Target sequence, an internalin from Flavobacteriaceae (possibly a single domain of it): MVIDYPLYFTPNSDGYNDTWNIYSIDTQPDAIIYIFDRYGRLLKQLNPKGKGWDGTYNGNLMPTNDYWFTVEYREPKTNERKIMKAHFTLKR

Starting binder sequence, a nanobody (VHH): QLQLVESGGGLVQAGGSMRLSCAASRNIDRYFMGWHRQAPGKQRELVAKIYSDAPIYADSVKGRFTISRDNTKNTVYLQMNSLKVEDTAVYYCAAYNIFSDDEYWGQGTQVTVSS

Modelled complex:
């Protein structure tokens, strides 16, 4: 399975790219998705079927920067649990 | 170099409880801390892990086991309740840093659940 995700998003409430989630991750309802800042602080755990991350933490807007995620998922063919990590950009 | 030392294992009757501890030699804030187990003839499997205050459990232990951490003591705990014979295994403490990919393991502690 190839994990595909947005390289950036723009949470400015214009109706476009306002949230971030992994593409088609709702097919993996048991997937575990964490979002971190560059210092390793956990910002959000995403629901695979949810609307994604809106770029806030405790009610505060997170700044323009790079952010990291991990996703734990099951490889469909082998049923193995796998972890992938990557990063993306929040642009304001 | 992070050293992990497990304690608290032993023999317990089915239906009983046991608490495992894992002491780390330094700060664990940036680590996924977890417990894995390996029964004879089986592959090692995740039991529970925690990052910050966000725990995750294997389905076989949900509602029975609780993972927690005390960052002031650099220690992770596994509270095991309603123990079953199938919980018998060597339990390993593990630490994983997602940014450096560093991974560390303890030497393991035996848990034996008798019927």
């Amino acid at each position: 399975m190839v994990i595909d995700y947005p390289l950036y998003f723009t949470p400015n409430s214009d109706g476009y790219n306002d949230t971030w989630n992994i593409y088609s991750i709702d097919t993996q309802p048991d997937a575990i998705i964490y979002i971190f800042d560059r210092y390793g602080r956990l910002l959000k755990q995403l629901n695979p079927k949810g609307k994604g991350w809106d770029g806030t933490y405790n009610g505060n807007l997170m700044p323009t920067n790079d952010y990291w995620f991990t996703v734990e998922y099951r490889e469909p063919k082998t049923n193995e649990r796998k972890i992938m990590k990557a990063h993306f950009t929040l642009k304001r | 170099q992070l050293q992990l030392v497990e304690s608290g294992g032993g023999l317990v009757q089915a239906g009983g409880s046991m608490r495992l501890s894992c002491a780390a030699s330094r700060n664990i804030d940036r680590y996924f801390m977890g417990w894995h187990r390996q029964a004879p003839g089986k592959q090692r499997e995740l039991v529970a892990k925690i990052y910050s205050d966000a725990p995750i459990y294997a389905d076989s232990v949900k509602g029975r086991f609780t993972i927690s951490r005390d960052n002031t003591k650099n220690t992770v705990y596994l509270q095991m309740n309603s123990l079953k014979v199938e919980d018998t295994a060597v339990y390993y403490c593990a630490a994983y840093n997602i940014f450096s990919d560093d991974e560390y393991w303890g030497q393991g502690t035996q848990v034996t659940v008798s019927s």

The site on the target comprised strand residues Tyr34, Phe36, Gln45, Trp68, Thr70, Glu72, Ile83, Met84 and Lys85, and loop residues Asp37 to Gly40 and Leu42. Numbering is sequential along each chain and follows no antibody scheme. All structures and binding effects described here were predicted by computation, not measured.

Round 1 introduced F32N, K49R and Y51M into the starting binder, the first parent sequence. Phe32 had rested against target Tyr34 and Phe36, Lys49 had formed a salt bridge with target Glu72, and Tyr51 had contacted target Phe36 and Leu42 while hydrogen bonding to the Gly40 backbone. The variant's predicted affinity was lower than the parent's, and it was dropped. It could not be placed reliably on the target. Loss of aromatic packing was a plausible cause, although no single replacement could be blamed.

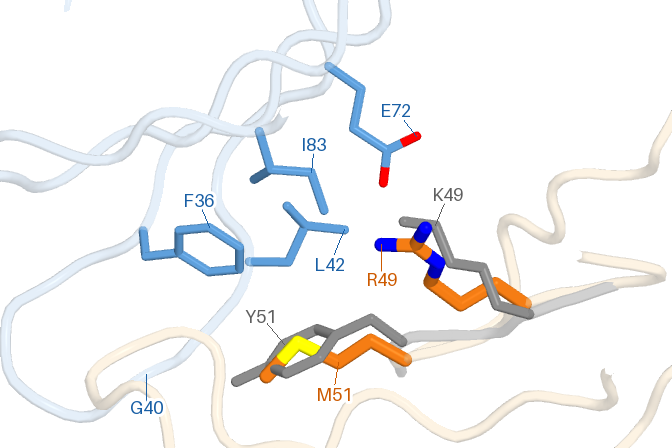
Y51M and K49R overlaid on the parent's pose near target Phe36, Gly40, Leu42 and Glu72, with old side chains gray, new ones orange and target residues blue. These views use one predicted model apiece and draw its polar contacts as dashes; some don't hold up in repeat predictions, and the text doesn't count them.

Round 2 combined F32W in CDR1 with D101Y in CDR3. Phe32 had lain against target Tyr34 and Phe36, and Asp101 had formed a salt bridge with target Lys85. With these replacements, the binder was predicted to grip the target far better, and it became the parent sequence. Trp32 contacted target Tyr34, while Tyr101 lay along target Met84 and Lys85 and hydrogen bonded to the latter's backbone. The pose shifted: binder Tyr51 and Ile98 settled against target Gly40, and binder Asn97 took over from Ile98 in backbone bonding to target Lys85. Contacts with target Ile32 and Thr70 were lost. The larger aromatic surfaces probably outweighed the salt bridge, but their shares were not separated.

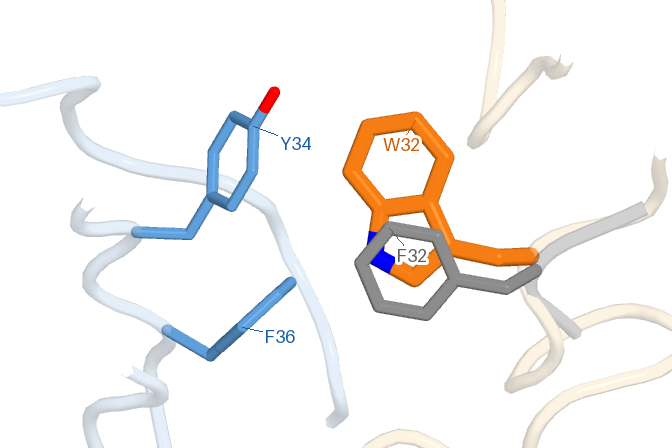
F32W beside target Tyr34 and Phe36.

Round 3 tested S100T in CDR3, where the Ser100 backbone had hydrogen bonded to target Lys85. The parent sequence was predicted to remain by far the better binder and was kept. The variant had no dependable binding geometry. A β-branched side chain may have disturbed the loop in this sequence context.

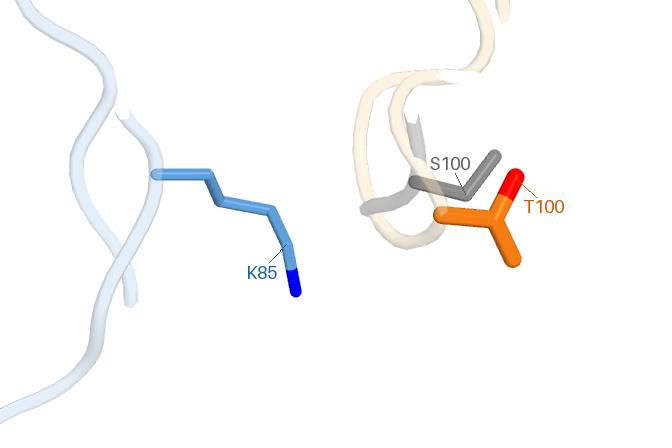
S100T beside target Lys85.

Round 4 made the CDR3 replacements I98E, F99G and S100G. Ile98 had contacted target Phe36 and Gly40, Phe99 had nestled against target Arg38, Gly40 and Trp68, and Ser100 had bonded to target Lys85 through its backbone. In the computation, the set appeared to compromise binding severely, and it was discarded. No reliable complex emerged. Exchanging nonpolar side chains for a charge and a glycine probably removed packing, and adjacent glycines may have loosened the loop.

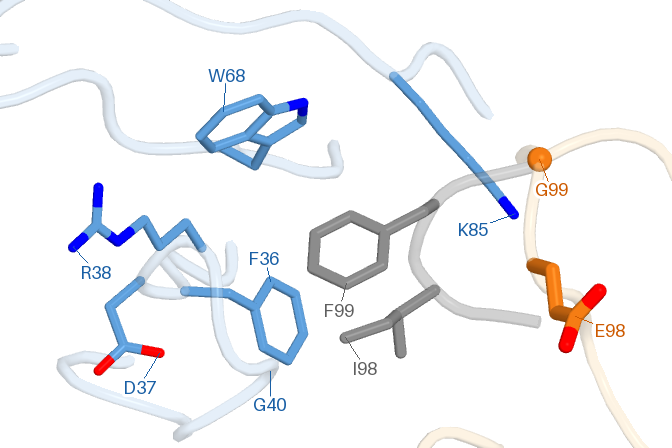
F99G and I98E overlaid on the parent's pose near target Phe36, Arg38, Gly40 and Trp68.

Round 5 introduced R30L in CDR1, where Arg30 had only grazed target Arg38 and Tyr39. The variant was predicted to bind more tightly and became the parent sequence. Leu30 made only glancing contact with target Tyr39 and Gly40, so new packing did not explain the gain. Removing a positive charge near target Arg38 may have relieved repulsion.

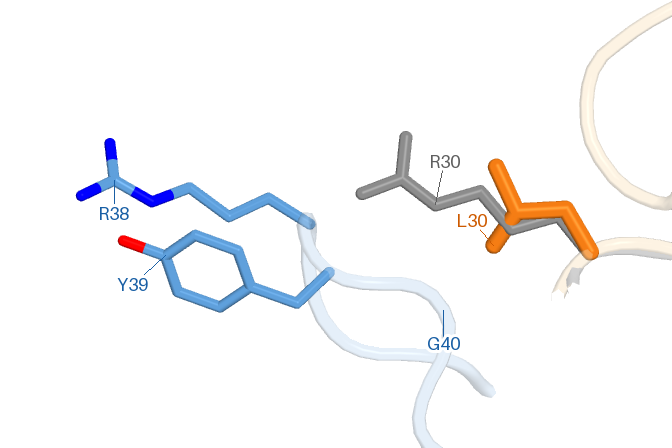
R30L near target Arg38, Tyr39 and Gly40.

Round 6 combined S52Q and A54F in CDR2 with S100T. Ser52 had made no persistent contact, Ala54 had brushed target Leu42, and Ser100 had held its backbone bond to target Lys85. Modelled affinity was far lower than that of the parent sequence, which was retained. Gln52 hydrogen bonded to the target Gly40 backbone and Phe54 rested on target Leu42. However, binder Thr100 and Asn97 lacked their bonds to target Lys85, and Phe99 left target Arg38. Disruption of CDR3 probably outweighed the CDR2 gains, consistent with round 3.

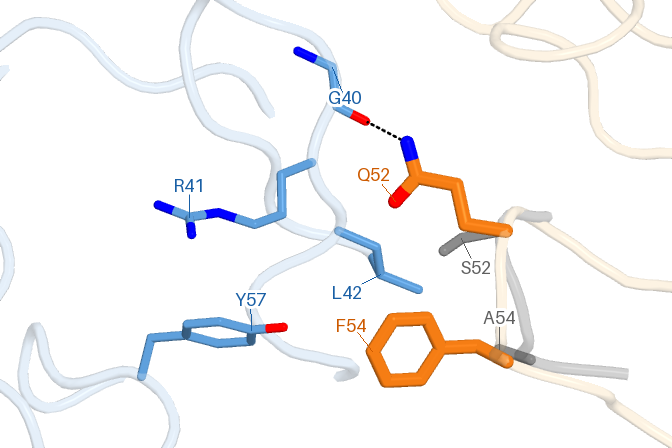
S52Q and A54F near target Gly40, Arg41, Leu42 and Tyr57.

Round 7 combined A54F, Y96D and S100T. Ala54 had scarcely reached target Leu42, Tyr96 in CDR3 had lacked a stable contact, and the Ser100 backbone had bonded to target Lys85. The parent sequence was predicted to be outperformed as a binder, and all three replacements were carried forward. Phe54 contacted target Tyr34 and Leu42, Asp96 formed a salt bridge with target Lys85, and Thr100 kept the backbone bond. Binder Tyr101 also gained packing against target Ile83 and Met84. Since round 6 shared the other two replacements, Asp96 may have anchored CDR3 so that threonine was accommodated, although it was not tested alone.

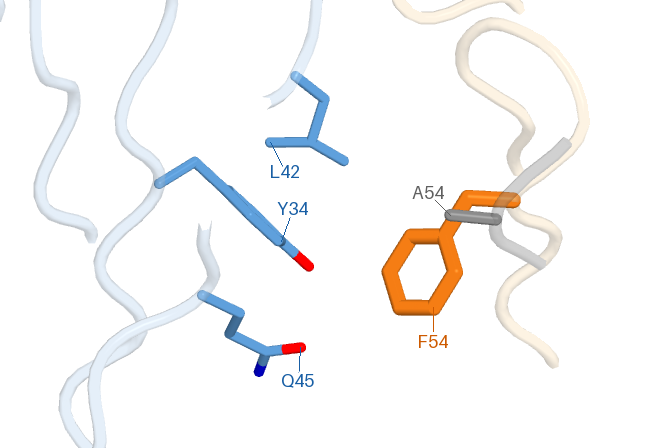
A54F near target Tyr34, Leu42 and Gln45.

Round 8 tested N97Q and I98V. The Asn97 backbone had bonded to target Lys85, and Ile98 had touched target Phe36 and Gly40. The pair appeared neutral for predicted binding and was not adopted. Gln97 kept the bond, while Val98 retained only target Phe36. The binder's Asp96 salt bridge and the contact of Tyr101 with target Met84 were lost, suggesting that neither was indispensable here.

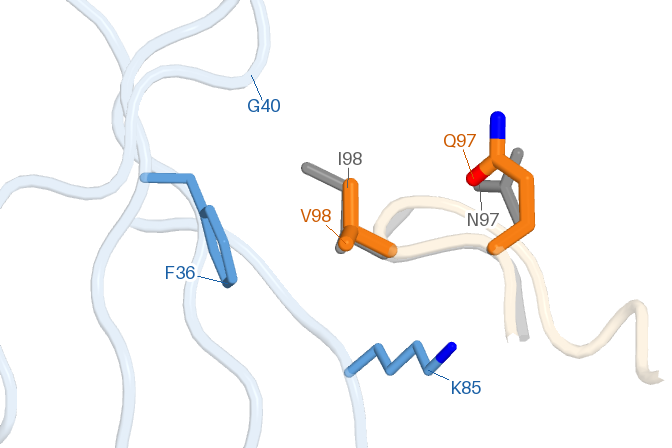
I98V and N97Q near target Phe36, Gly40 and Lys85.

Round 9 introduced N97H, again replacing the asparagine whose backbone had bonded to target Lys85. The variant was predicted to bind about as tightly as the parent sequence, which was kept. His97 preserved the bond, as might be expected of an interaction made by the main chain.

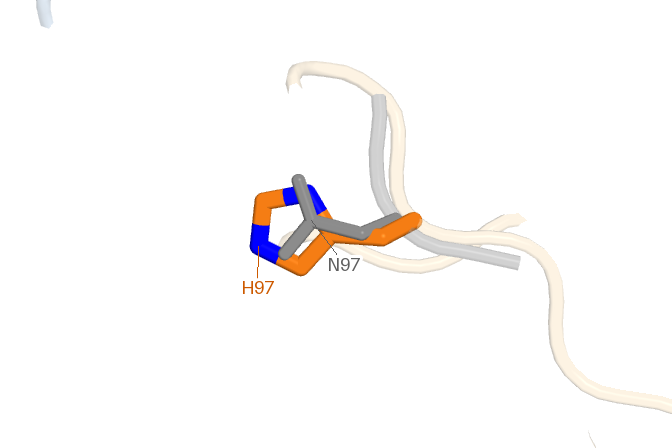
N97H, with no target residue near enough to be drawn.

Round 10 tested W32D, replacing the indole that had rested against target Tyr34. Computed affinity was far lower, and the parent sequence stood. Asp32 hardly reached that tyrosine, and the binder also lost the Asp96 salt bridge and the contact of Phe99 with target Arg38. A small, charged side chain probably suited this aromatic surface poorly, with effects extending to CDR3.

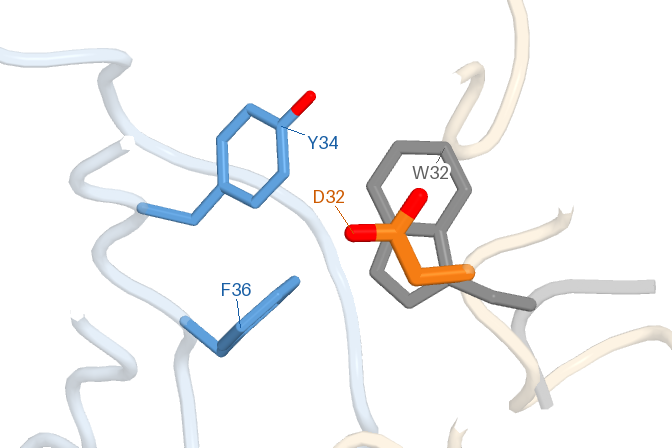
W32D beside target Tyr34 and Phe36.

Round 11 combined W32F, Y51I and F99Y. Trp32 had contacted target Tyr34; Tyr51 had covered target Phe36, Gly40 and Leu42 and bonded to the Gly40 backbone; Phe99 had touched target Arg38, Gly40 and Trp68. With these replacements, the binder was predicted to grip far worse and was set aside. Phe32 moved to target Phe36 and Thr70, and Ile51 contacted target Tyr34, Phe36 and Leu42 without the hydrogen bond. Tyr99 bonded to the backbone of target Asp37, Arg38 and Gly40. These new bonds apparently could not offset the changes at binder positions 32 and 51, although the effects were not isolated.

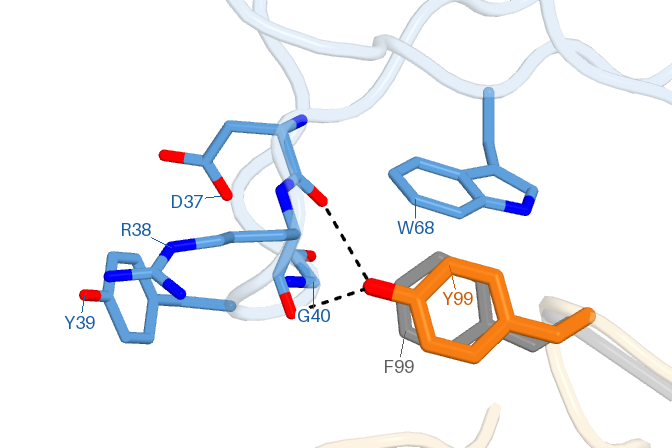
F99Y near target Asp37, Arg38, Gly40 and Trp68.

Round 12 tested S52Q alone, where Ser52 had made no lasting contact. The variant was expected only to match the parent sequence as a binder and was not retained. Gln52 hydrogen bonded to the target Gly40 backbone, perhaps just repaying the cost of desolvating and ordering a flexible side chain.

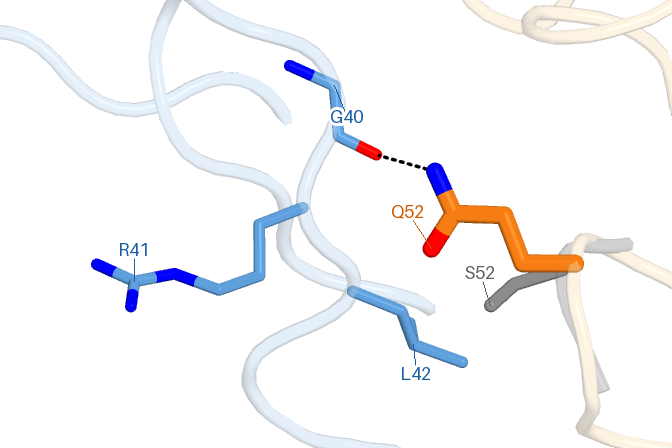
S52Q near target Gly40, Arg41 and Leu42.

Round 13 introduced W32R at the tryptophan that had lain against target Tyr34. In the prediction, the replacement appeared to compromise binding severely, and it was dropped. The variant could not be positioned with confidence. Together with round 10, this suggested that the position needed aromatic surface and that neither charge could substitute.

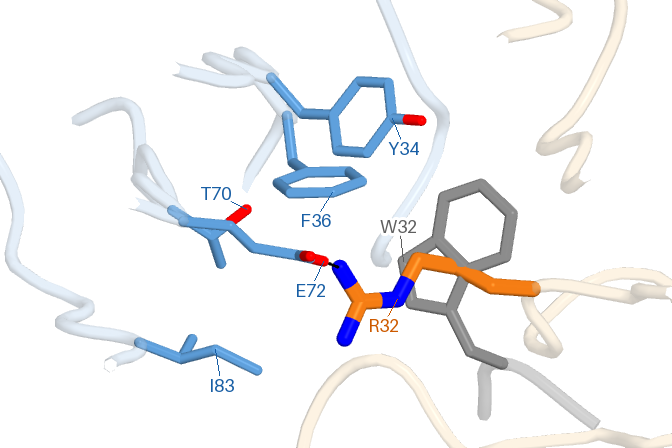
W32R near target Tyr34, Phe36, Thr70 and Glu72.

Round 14 paired F99Y with Y101E. Phe99 had contacted target Arg38, Gly40 and Trp68, while Tyr101 had spanned target Ile83 to Lys85 and bonded to the Lys85 backbone. The variant was predicted to bind less tightly than the parent sequence, which was kept. Tyr99 again bonded to the target loop's backbone and touched target Trp68, but Glu101 only skimmed target Ile83 and Lys85. Lost ring packing was the likely cost, and the glutamate formed no compensating salt bridge.

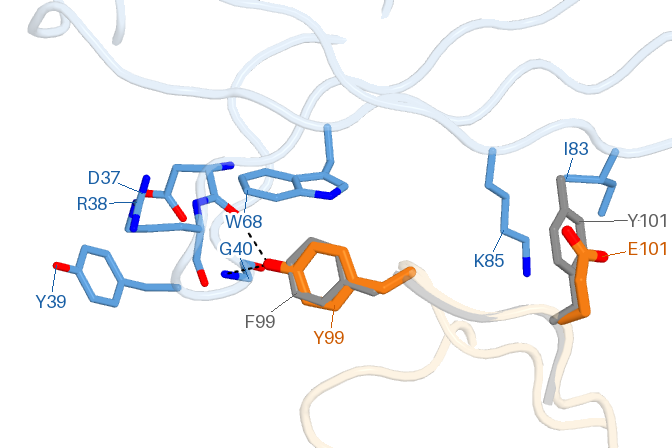
F99Y and Y101E near target Asp37 to Gly40, Trp68, Ile83 and Lys85.

Round 15 paired F99I with Y101D. Phe99 had sat against target Arg38, Gly40 and Trp68, and Tyr101 along target Ile83 to Lys85. Predicted affinity was far below the parent's, and the variant was discarded. Ile99 made only faint contact with target Trp68 and Lys85, as did Asp101 with that lysine. The larger loss than in round 14 suggested that a ring at binder position 99 mattered, although the acid at 101 also differed.

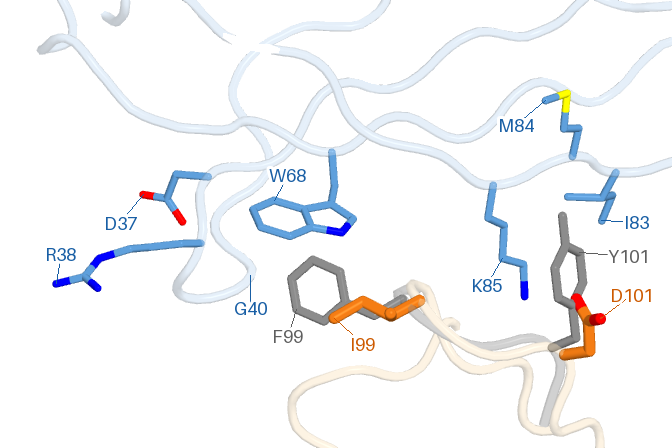
F99I and Y101D near target Arg38, Gly40, Trp68 and Ile83 to Lys85.

Round 16 tested Y51F in CDR2. Tyr51 had contacted target Phe36, Gly40 and Leu42 and hydrogen bonded to the Gly40 backbone. With this replacement, the binder's modelled grip was worse, and the parent sequence stood. Phe51 kept the packing but lost the bond, pointing to a contribution from the hydroxyl itself.

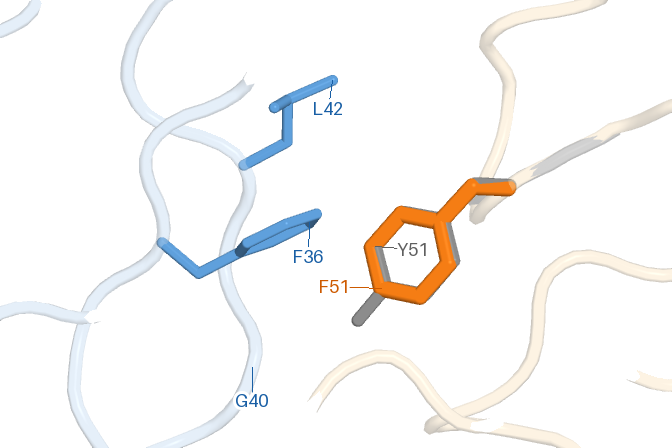
Y51F beside target Phe36, Gly40 and Leu42.

Round 17 restored starting residues through W32F, F54A and Y101D. Trp32 had touched target Tyr34, Phe54 target Tyr34 and Leu42, and Tyr101 target Ile83 to Lys85. The parent sequence was predicted to remain the better binder and was retained. Phe32 contacted target Tyr34, Thr70 and Ile83, and binder Ile56 reached target Ile32 and Tyr34, but Ala54 and Asp101 made only marginal contacts. The added packing may have partly cushioned the loss of rings at those two positions.

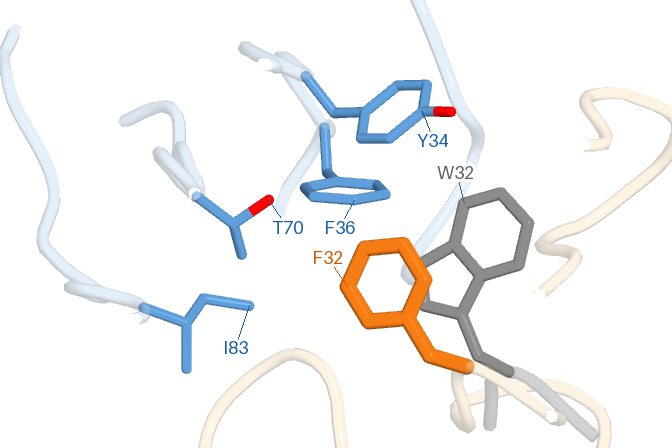
W32F near target Tyr34, Phe36, Thr70 and Ile83.

Round 18 introduced L30T, where Leu30 had lightly touched target Tyr39 and Gly40. The replacement appeared neutral for computed binding and was not adopted. Thr30 merely brushed target Tyr39. This supported the inference that round 5 owed more to removing arginine than to adding leucine.

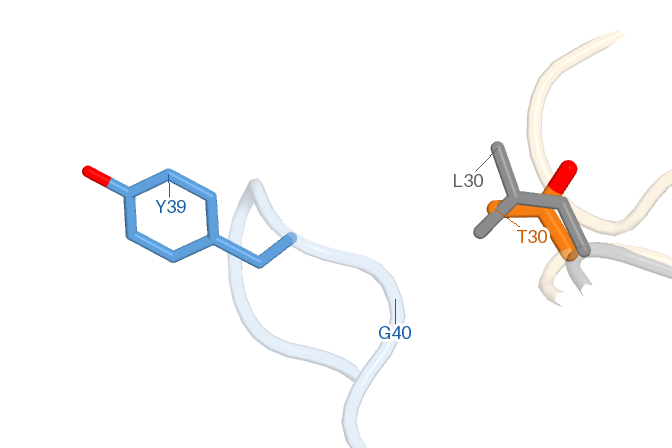
L30T near target Tyr39 and Gly40.

The best design overall was that of round 7, carrying R30L, F32W, A54F, Y96D, S100T and D101Y. It was predicted to bind far better than the starting nanobody, with a confidently modelled interface.

Final binder sequence: QLQLVESGGGLVQAGGSMRLSCAASRNIDLYWMGWHRQAPGKQRELVAKIYSDFPIYADSVKGRFTISRDNTKNTVYLQMNSLKVEDTAVYYCAADNIFTYDEYWGQGTQVTVSS

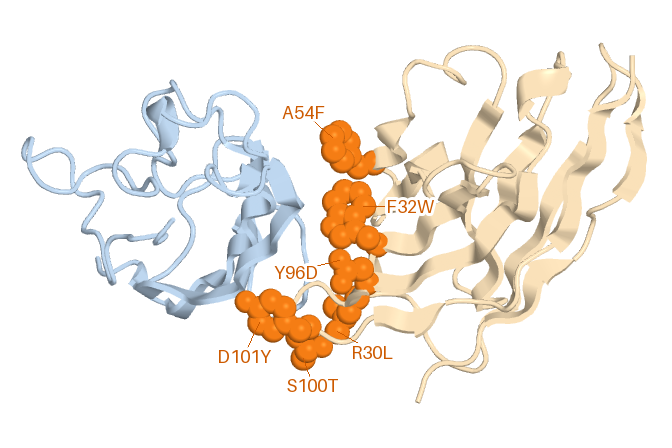
The whole final complex, with the target pale blue, the binder pale orange and side chains that differ from the start shown as orange spheres.

The predictions favored a binder that combined aromatic packing with hydrogen bonds to the target backbone. The interface was carried by Trp32 on target Tyr34, Tyr51 on target Phe36 and Leu42 with its hydroxyl at target Gly40, Phe54 on target Tyr34 and Leu42, Phe99 on target Arg38 and Trp68, and Tyr101 along target Ile83 to Lys85. These were supported by an aliphatic residue at binder position 98 against target Phe36, and by the backbone at 97 and 100 and an aspartate at 96 around target Lys85. Binder positions 52 and 97 tolerated the alternatives tried in the final background, and position 30 favored an uncharged residue over arginine. The predictions disfavored a charge at 32, loss of the hydroxyl at 51, combinations that removed the ring at 99 or placed an acid at 101, and threonine at 100 in designs lacking Asp96.